# Fitting a nanobody to a helical site on a Moraxella Sel1 repeat protein

A helical surface keeps most of its backbone hydrogen bonds to itself, so a binder must work largely with side chains and nearby loops. On this target, a Sel1 repeat family protein from Moraxella, the site mixed nonpolar side chains with glutamines and charged groups. The problem was to cover the former without stranding the latter away from water or a partner.

Target sequence, possibly a single domain: MYNLAVAYFQGDGIQQNYQKAQAWYQKAADMGHASAKYNLGSMYFYGQGVAANQSHALALWQQAAKQGNAKAAHNIGVYYYKSNLEQNKAAAKQWFLVSCQLGLSDGCIKHDNFDKLTTN

Starting nanobody: EVQLVESGGGVVQPGRSLRLSCAASGFTLDDYSMHWVRQAPGKGLEWIGNILVFNMKFYNPSLKSLVTISRDDSTNTLYLQMNSLRAEDTAIYYCARPRRGSRGTDIDGLDSWGKGTLVTVSS

Here is the predicted structure of the unmutated complex.
């Protein structure tokens, strides 16, 4: 399921098809596949093969992060950071910390240098 | 100086519950994933689980129905709740902190350890 979704998403060995990629990612995500939830969340965030839905994307990324997907946590952090809302800065920094604690070094870098990111 | 001090161990009857504490100093618990590990007599180290920021928790699948990890940020204290204790749960219980950016679930990434607290489950 997951490998077929990736193949449709990339057009690797078959013609690229975002709707089919979404359908196979959804099946893998329903089976609990954390990387499928991460990738499906990105498809909903950018509107690839589905209408864009950032609330649904965040929910999928949160589920993937709760399953240990550090990249999903990092994307949530980036989402809150790019909002430029003061109330979201604490959340952004904390999601980078989650990404760091899940073993993604880029999350550690963004968390530890967060004030440099936001003032310049 | 980083210190981790476990407490709450002792002798407990089978079927009972026990809560262990780990008082942390020299760092804020929230900055690191915090782990519980145990070692039964004559056995190797067994990872129990961890707690991350946002109260996110991961458990050893063989233990997840028996244990709950929590923390109190106001007292900088980590907790392990154990339920329905059995004789095989007799062990020294440690809290531990990983190196920055390590998951620590493979134990090799845990670089700061307490001295442990002994739990003996016996009638």
């Amino acid at each position: 399921m997951y490998n077929l979704a990736v193949a449709y998403f990339q057009g690797d060995g078959i013609q690229q098809n975002y709707q089919k990629a979404q359908a196979w990612y959804q099946k893998a995500a329903d089976m609990g596949h954390a990387s499928a939830k991460y990738n499906l969340g990105s498809m909903y965030f950018y509107g690839q093969g589905v209408a864009a839905n950032q609330s649904h994307a965040l929910a999928l990324w949160q589920q993937a992060a709760k399953q240990g997907n550090a990249k999903a946590a990092h994307n949530i952090g980036v989402y809150y950071y790019k909002s430029n809302l003061e109330q979201n800065k604490a959340a952004a920094k904390q999601w980078f910390l989650v990404s760091c604690q899940l073993g993604l070094s880029d999350g550690c870098i963004k968390h530890d240098n967060f004030d440099k990111l936001t003032t310049n | 100086e980083v210190q981790l001090v476990e407490s709450g161990g002792g002798v407990v009857q089978p079927g009972r519950s026990l809560r262990l504490s780990c008082a942390a100093s020299g760092f804020t618990l929230d900055d690191y994933s915090m782990h519980w590990v145990r070692q039964a007599p004559g056995k190797g180290l067994e990872w129990i689980g961890n707690i991350l920021v946002f109260n996110m928790k991961f458990y050893n699948p063989s233990l997840k129905s028996l244990v709950t990890i929590s923390r109190d940020d106001s007292t900088n204290t980590l907790y392990l709740q154990m339920n329905s204790l059995r004789a095989e749960d007799t062990a020294i219980y440690y809290c531990a902190r990983p190196r920055r950016g390590s998951r620590g679930t493979d134990i090799d990434g845990l670089d700061s350890w307490g001295k442990g607290t002994l739990v003996t489950v016996s009638s």

All structures and outcomes here were computed, and none was tested experimentally. Residues are numbered sequentially along each chain, not by an antibody scheme. Each variant introduced mutations into the incumbent, the best nanobody so far, and was compared with it.

## Variant 1

Val53 to Leu with Pro98 to Lys was predicted to bind more tightly, and became the incumbent. In CDR2, Val53 had rested against target Leu97, Val98 and Gln101. The longer leucine touched Gln94, Leu97 and Val98 while keeping a backbone hydrogen bond to Gln101.

Position 98 in CDR3 had no lasting target contact either way, but binder Gly101 gained a backbone hydrogen bond with target Cys100, and binder Arg103 met target Gly103. Removing proline may have let the loop settle differently, although neither mutation was tested alone.

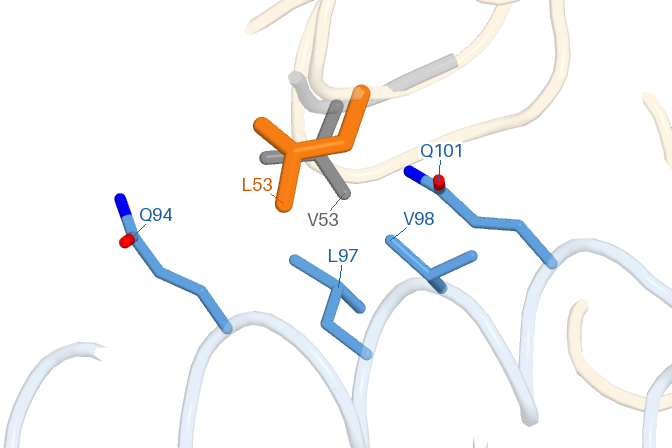
Val53 to Leu, with the old side chain gray, the new one orange, and target Gln94, Leu97, Val98 and Gln101 blue. In every panel, a dashed line is a polar contact in that particular model; the description keeps to bonds found in a majority of the models.

## Variant 2

Asp30 to Gln and Arg100 to Met left predicted affinity about the same, so the incumbent stayed. Position 30 in CDR1 still bonded to target Gln101 through its backbone. In CDR3, methionine kept arginine's contact with target Cys100 but lost its hydrogen bond to His111 and salt bridge with Asp112. Those polar links may have added little, as is common where water competes for them.

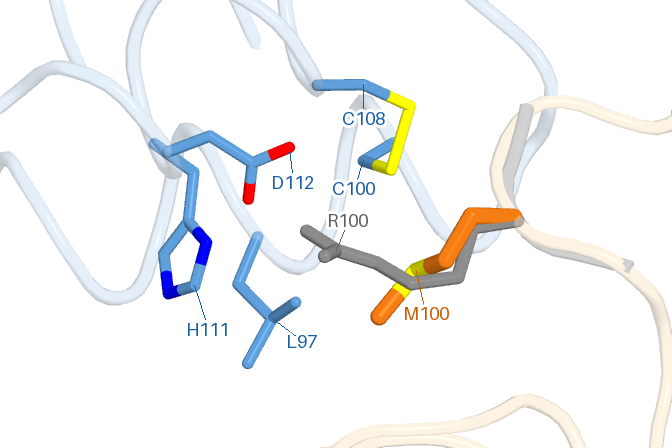
Arg100 to Met beside target Cys100, His111 and Asp112.

## Variant 3

Leu52 to Thr with Gly101 to Trp was expected to reduce affinity sharply. Binder Leu52 had lain against target Gln101 and Leu102, while Gly101 had bonded to the backbone of target Cys100. The variant could not be placed reliably. Threonine offers less nonpolar surface, and tryptophan may not have fitted where the backbones approached so closely.

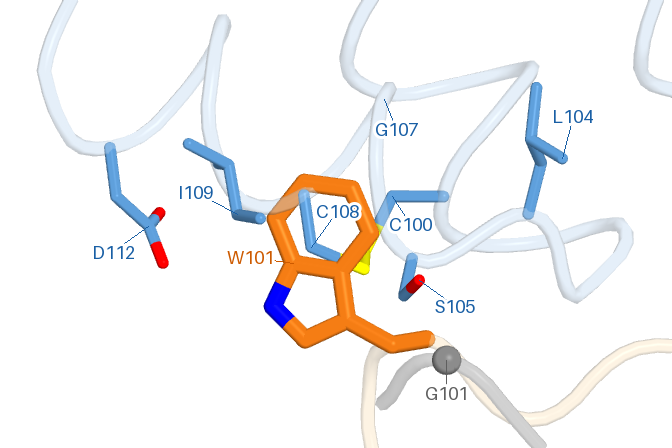
Gly101 to Trp, overlaid on the incumbent's pose near target Cys100, Ser105 and Cys108.

## Variant 4

With Tyr32 to Gln and Leu52 to Gln, the nanobody was predicted to bind far more weakly. No dependable binding geometry emerged. Tyr32 in CDR1 had only grazed target Gln101, whereas Leu52 had covered both Gln101 and Leu102. A polar amide plausibly suited that leucine poorly, though losing the tyrosine could also have mattered.

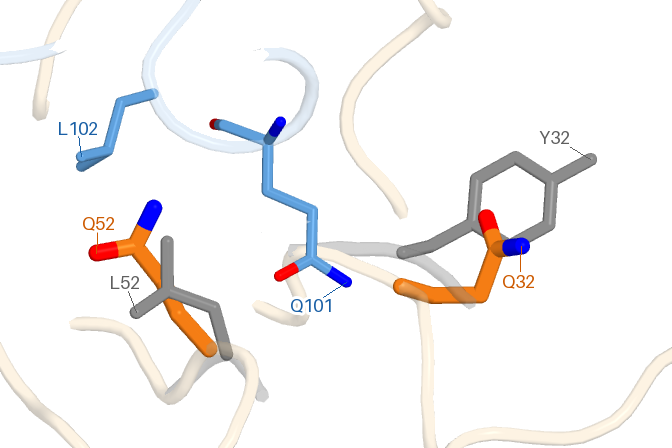
Leu52 to Gln and Tyr32 to Gln, overlaid on the incumbent's pose beside target Gln101 and Leu102.

## Variant 5

Tyr32 to Ser and Phe54 to Thr brought a large drop in expected affinity. The Phe54 ring in CDR2 had spanned target Gln94, Trp95 and Val98, a patch that small, polar threonine would probably cover poorly. The bound position was uncertain, and any cost of removing Tyr32 from beside target Gln101 could not be separated out.

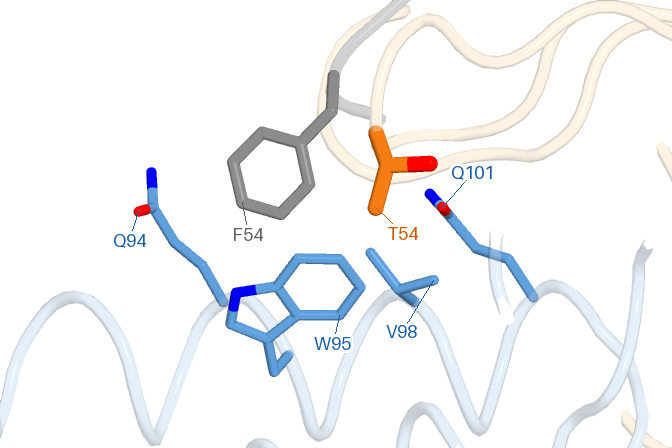
Phe54 to Thr, superimposed on the incumbent's pose with target Gln94, Trp95 and Val98.

## Variant 6

Asp30 to Ser with Leu53 to Val was predicted to bind about as tightly as the incumbent, and was not adopted. Both positions kept their backbone hydrogen bonds to target Gln101. Valine returned to its original contacts, giving up target Gln94 for Gln101, and binder Arg100 lost its bond to target His111. Either aliphatic side chain seemed acceptable at 53 in this combination.

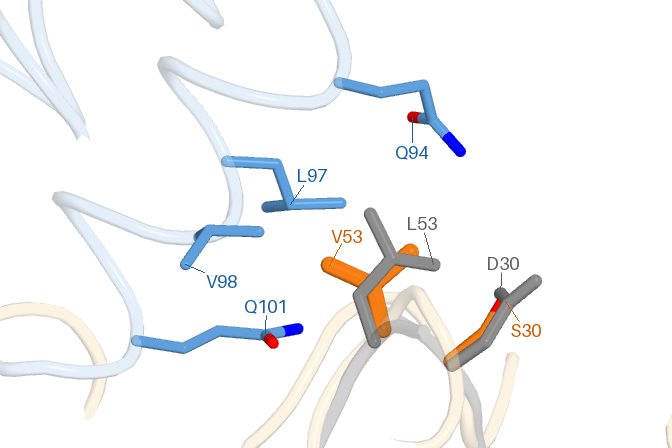
Leu53 to Val and Asp30 to Ser with target Gln94, Leu97, Val98 and Gln101.

## Variant 7

Weaker binding was predicted for Met56 to Tyr with Gly101 to Val. In CDR2, tyrosine retained methionine's contacts with target Lys66 and Val98 and added Ala65 and Trp95. Binder Val101, however, lost glycine's backbone bond with target Cys100 and merely brushed Ser105. The branched valine may have displaced CDR3, leaving the value of tyrosine's wider reach unknown.

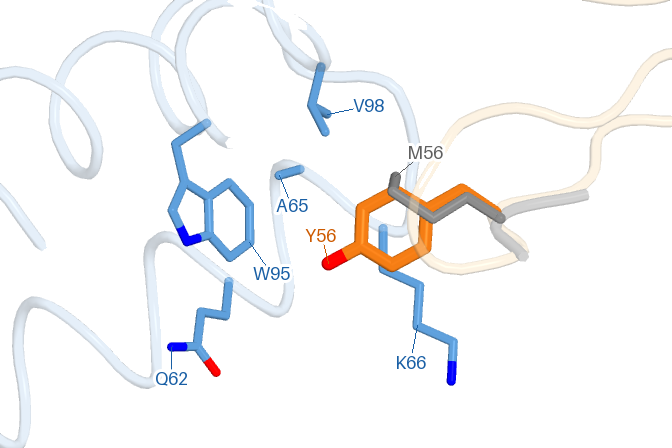
Met56 to Tyr among target Ala65, Lys66, Trp95 and Val98.

## Variant 8

Asp30 to Gln and Leu53 to Glu were expected to reduce affinity greatly. The variant had no trustworthy placement. Because Gln30 had been tolerated in variant 2, glutamate was the likelier cause. It would have put a charge where leucine had nestled against target Leu97 and Val98, which cannot replace the water a carboxylate sheds on burial.

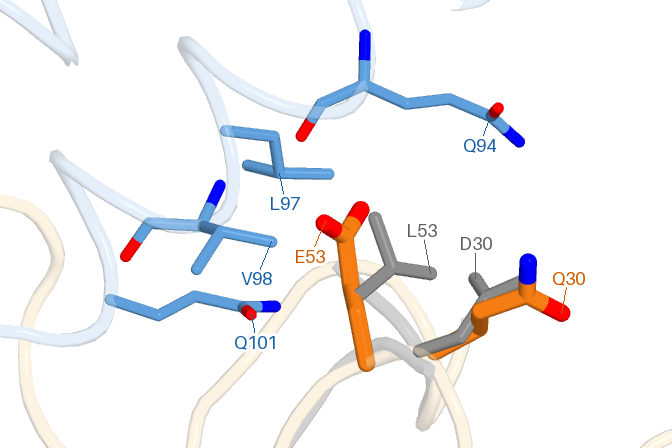
Leu53 to Glu and Asp30 to Gln, overlaid on the incumbent's pose by target Leu97, Val98 and Gln101.

## Variant 9

The variant carrying Asp31 to Ile and Tyr32 to His was predicted to bind much more weakly. Asp31 had made a backbone hydrogen bond to target Gln101, which Tyr32 touched lightly. The new contacts could not be assigned, and the old ones did not explain so large a loss. These side chains may have helped shape CDR1.

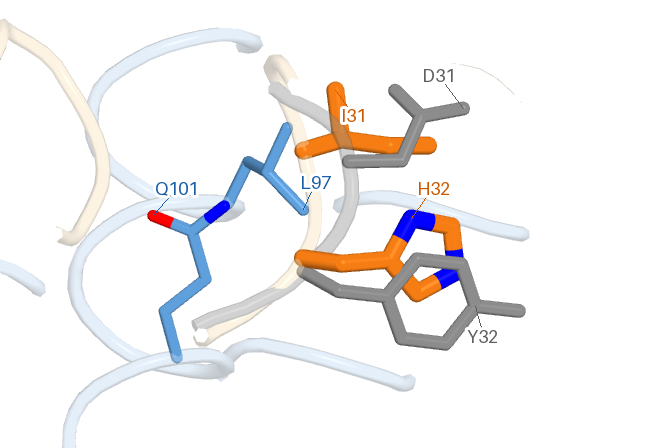
Asp31 to Ile and Tyr32 to His, set on the incumbent's pose near target Leu97 and Gln101.

## Variant 10

Leu29 to Val together with Leu53 to Val lowered predicted affinity. Position 29 in CDR1 had no persistent target contact before or after. As in variant 6, Val53 traded target Gln94 for Gln101, and binder Arg100 lost its bond to target His111. Since that earlier variant had held level, suspicion fell on Leu29 to Val, perhaps through poorer support beneath the loop.

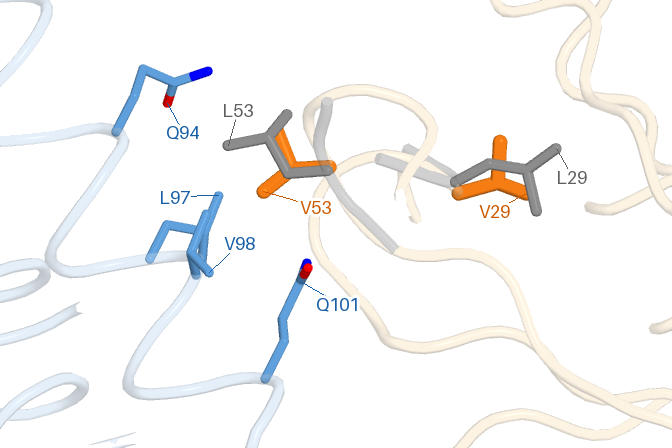
Leu53 to Val and Leu29 to Val with target Gln94, Leu97, Val98 and Gln101.

## Variant 11

Far weaker binding was expected from Gly101 to Thr with Ser102 to Met. Glycine had bonded to the backbone of target Cys100, and serine had skimmed target Gln101, Leu102 and Gly103. No convincing arrangement was found for the variant. Larger side chains may have crowded this close approach of CDR3, consistent with variants 3 and 7.

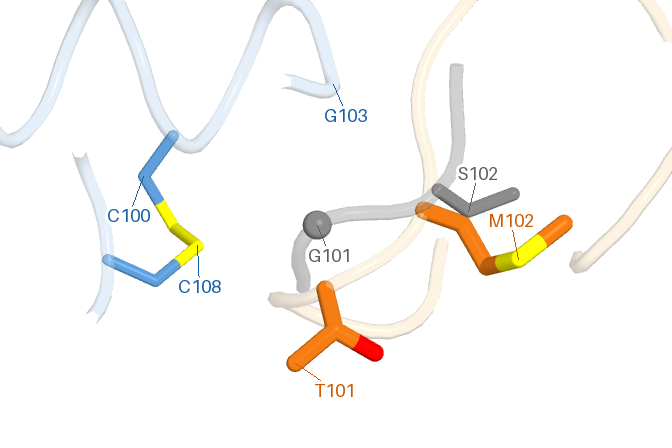
Gly101 to Thr and Ser102 to Met, overlaid on the incumbent's pose by target Cys100, Gly103 and Cys108.

## Variant 12

Tyr32 to Thr with Phe54 to Gln was predicted to bind more weakly. Thr32 still grazed target Gln101, while Gln54 stayed against target Trp95 and Val98 and formed a hydrogen bond to Gln94. Elsewhere, binder Leu53 shifted from target Gln94 to Gln101, and binder Asp31 and Gly101 lost their backbone bonds to the target. The new hydrogen bond apparently did not offset these changes and the loss of the aromatic rings.

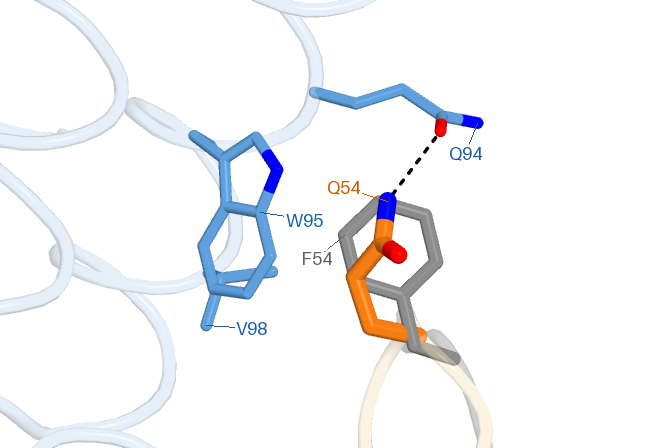
Phe54 to Gln against target Gln94, Trp95 and Val98.

## Variant 13

Predicted affinity fell steeply with Phe54 to Ser and Ser102 to Phe. The complex could not be modelled with confidence. Serine would probably leave target Trp95 and Val98 poorly covered, while phenylalanine would add bulk where binder Ser102 had lightly touched the target around Gly103. Either could have accounted for the loss.

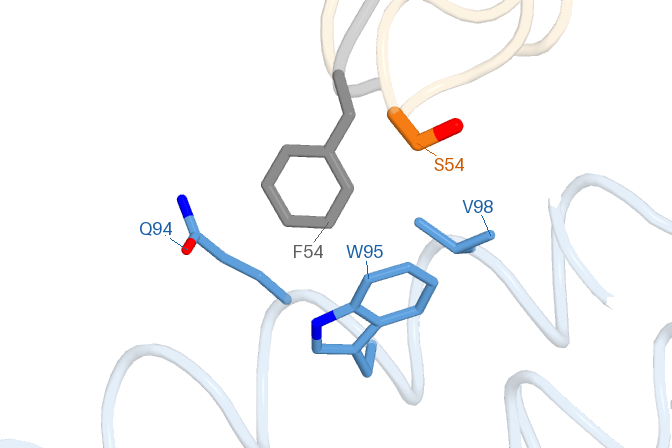
Phe54 to Ser, superimposed on the incumbent's pose beside target Gln94, Trp95 and Val98.

## Variant 14

Leu52 to Ile and Phe54 to Leu were expected to enhance affinity, and both were carried forward. Ile52 preserved the contacts with target Gln101 and Leu102. Leu54 kept target Trp95 and Val98 but no longer reached Gln94, so an aromatic ring was evidently unnecessary here.

Binder Gly101 also lost its backbone bond with target Cys100, suggesting that this bond was dispensable. The contacts alone did not explain the gain, though the reshaped nonpolar pair may have fitted the helix more comfortably.

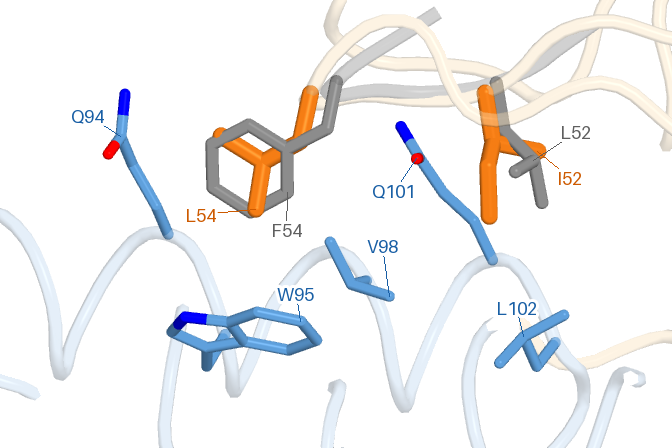
Phe54 to Leu and Leu52 to Ile along target Trp95, Val98, Gln101 and Leu102.

## Variant 15

Phe58 to Lys with Ser102 to Leu was predicted to bind more weakly than the new incumbent. In CDR2, Phe58 had lain across target Lys66, Gln67, Gly68 and Leu102, whereas lysine only brushed Gln67. The leucine at binder position 102 made only glancing contacts, as serine had. Losing the ring that bridged two target segments was the more evident explanation, though it was not isolated.

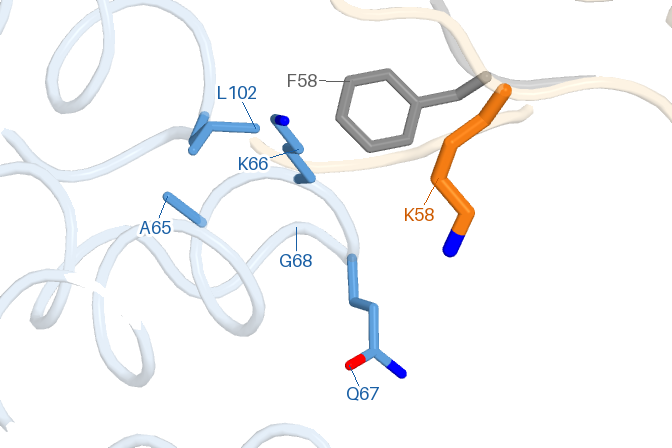
Phe58 to Lys near target Lys66, Gln67, Gly68 and Leu102.

## Variant 16

Tighter binding was predicted for Asp30 to Ser with Asp106 to Gly, making this variant the incumbent. Ser30 kept the backbone hydrogen bond to target Gln101, and position 106 in CDR3 had no stable target contact in either form, so the contacts offered no explanation. Reduced negative charge or a more accommodating CDR3 might have helped. Ser30 had brought no evident gain in variant 6, but with a different partner mutation.

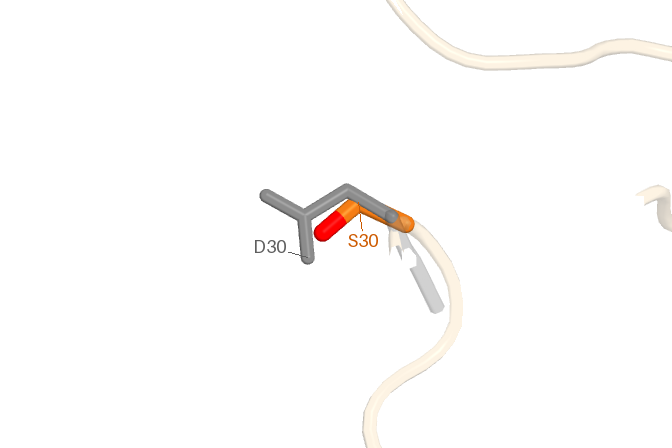
Asp30 to Ser, with no target residue near enough to be drawn.

## Variant 17

Arg100 to Leu and Arg103 to Met, both in CDR3, were expected to reduce affinity. Leu100 stayed against target Cys100 but lost the salt bridge with Asp112. Met103 settled on target Gly103, where arginine had only lightly touched Leu102 and Gly103. Variant 2 had shed the same salt bridge without apparent cost, so the loss of Arg103, or of both positive charges, may have mattered more.

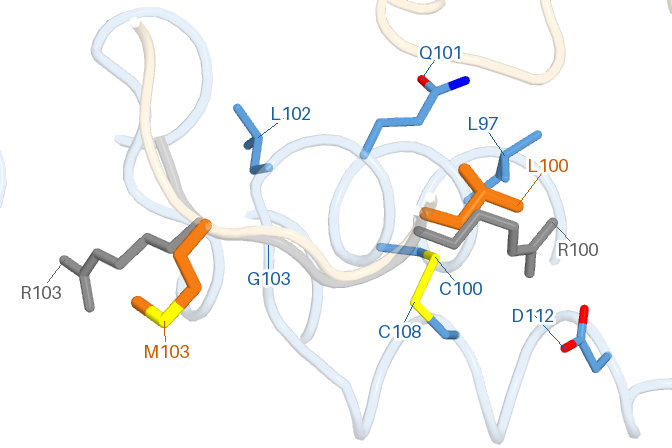
Arg100 to Leu and Arg103 to Met with target Cys100, Leu102, Gly103 and Asp112.

## The resulting design

Variant 16 was the best overall: EVQLVESGGGVVQPGRSLRLSCAASGFTLSDYSMHWVRQAPGKGLEWIGNIILLNMKFYNPSLKSLVTISRDDSTNTLYLQMNSLRAEDTAIYYCARKRRGSRGTGIDGLDSWGKGTLVTVSS

It carried Asp30 to Ser, Leu52 to Ile, Val53 to Leu, Phe54 to Leu, Pro98 to Lys and Asp106 to Gly. It was predicted to bind far more tightly than the starting nanobody, with moderate confidence in the modelled interface.

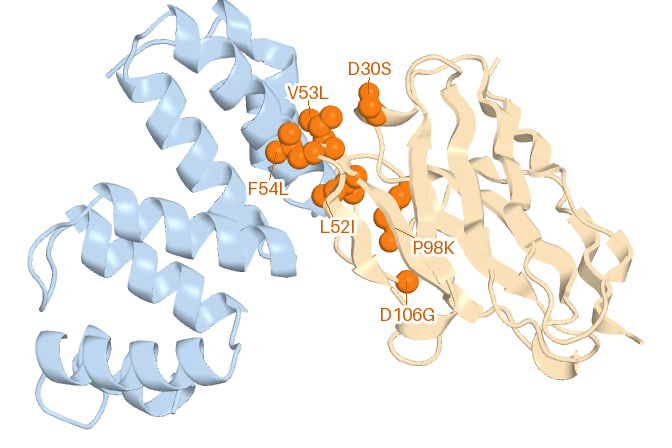
The final complex, with the target pale blue, the nanobody pale orange, and side chains that differ from the start as orange spheres.

## What this target wanted

The predictions favored a nonpolar CDR2 along the target helix from Gln94 to Leu102. Binder Ile52 met target Gln101 and Leu102, Leu53 covered Gln94, Leu97 and Val98, and Leu54 lay on Trp95 and Val98. Binder Met56 and aromatic Phe58 extended this surface to target Ala65 through Gly68.

Polar recognition came mainly from the binder's backbone, with positions 30, 31 and 53 bonding to target Gln101, and Gly104 to the backbone of target Leu102. Binder Arg100 paired with target Asp112, although methionine had been tolerated there.

The predictions also favored keeping binder positions 101 and 102 small and retaining Leu29, Asp31 and Tyr32. They argued against polar or charged replacements at 52, 53, 54 and 58, and against removing Arg100 and Arg103 together. Because every mutation came paired with another, these preferences were firmer as a pattern than for any single residue.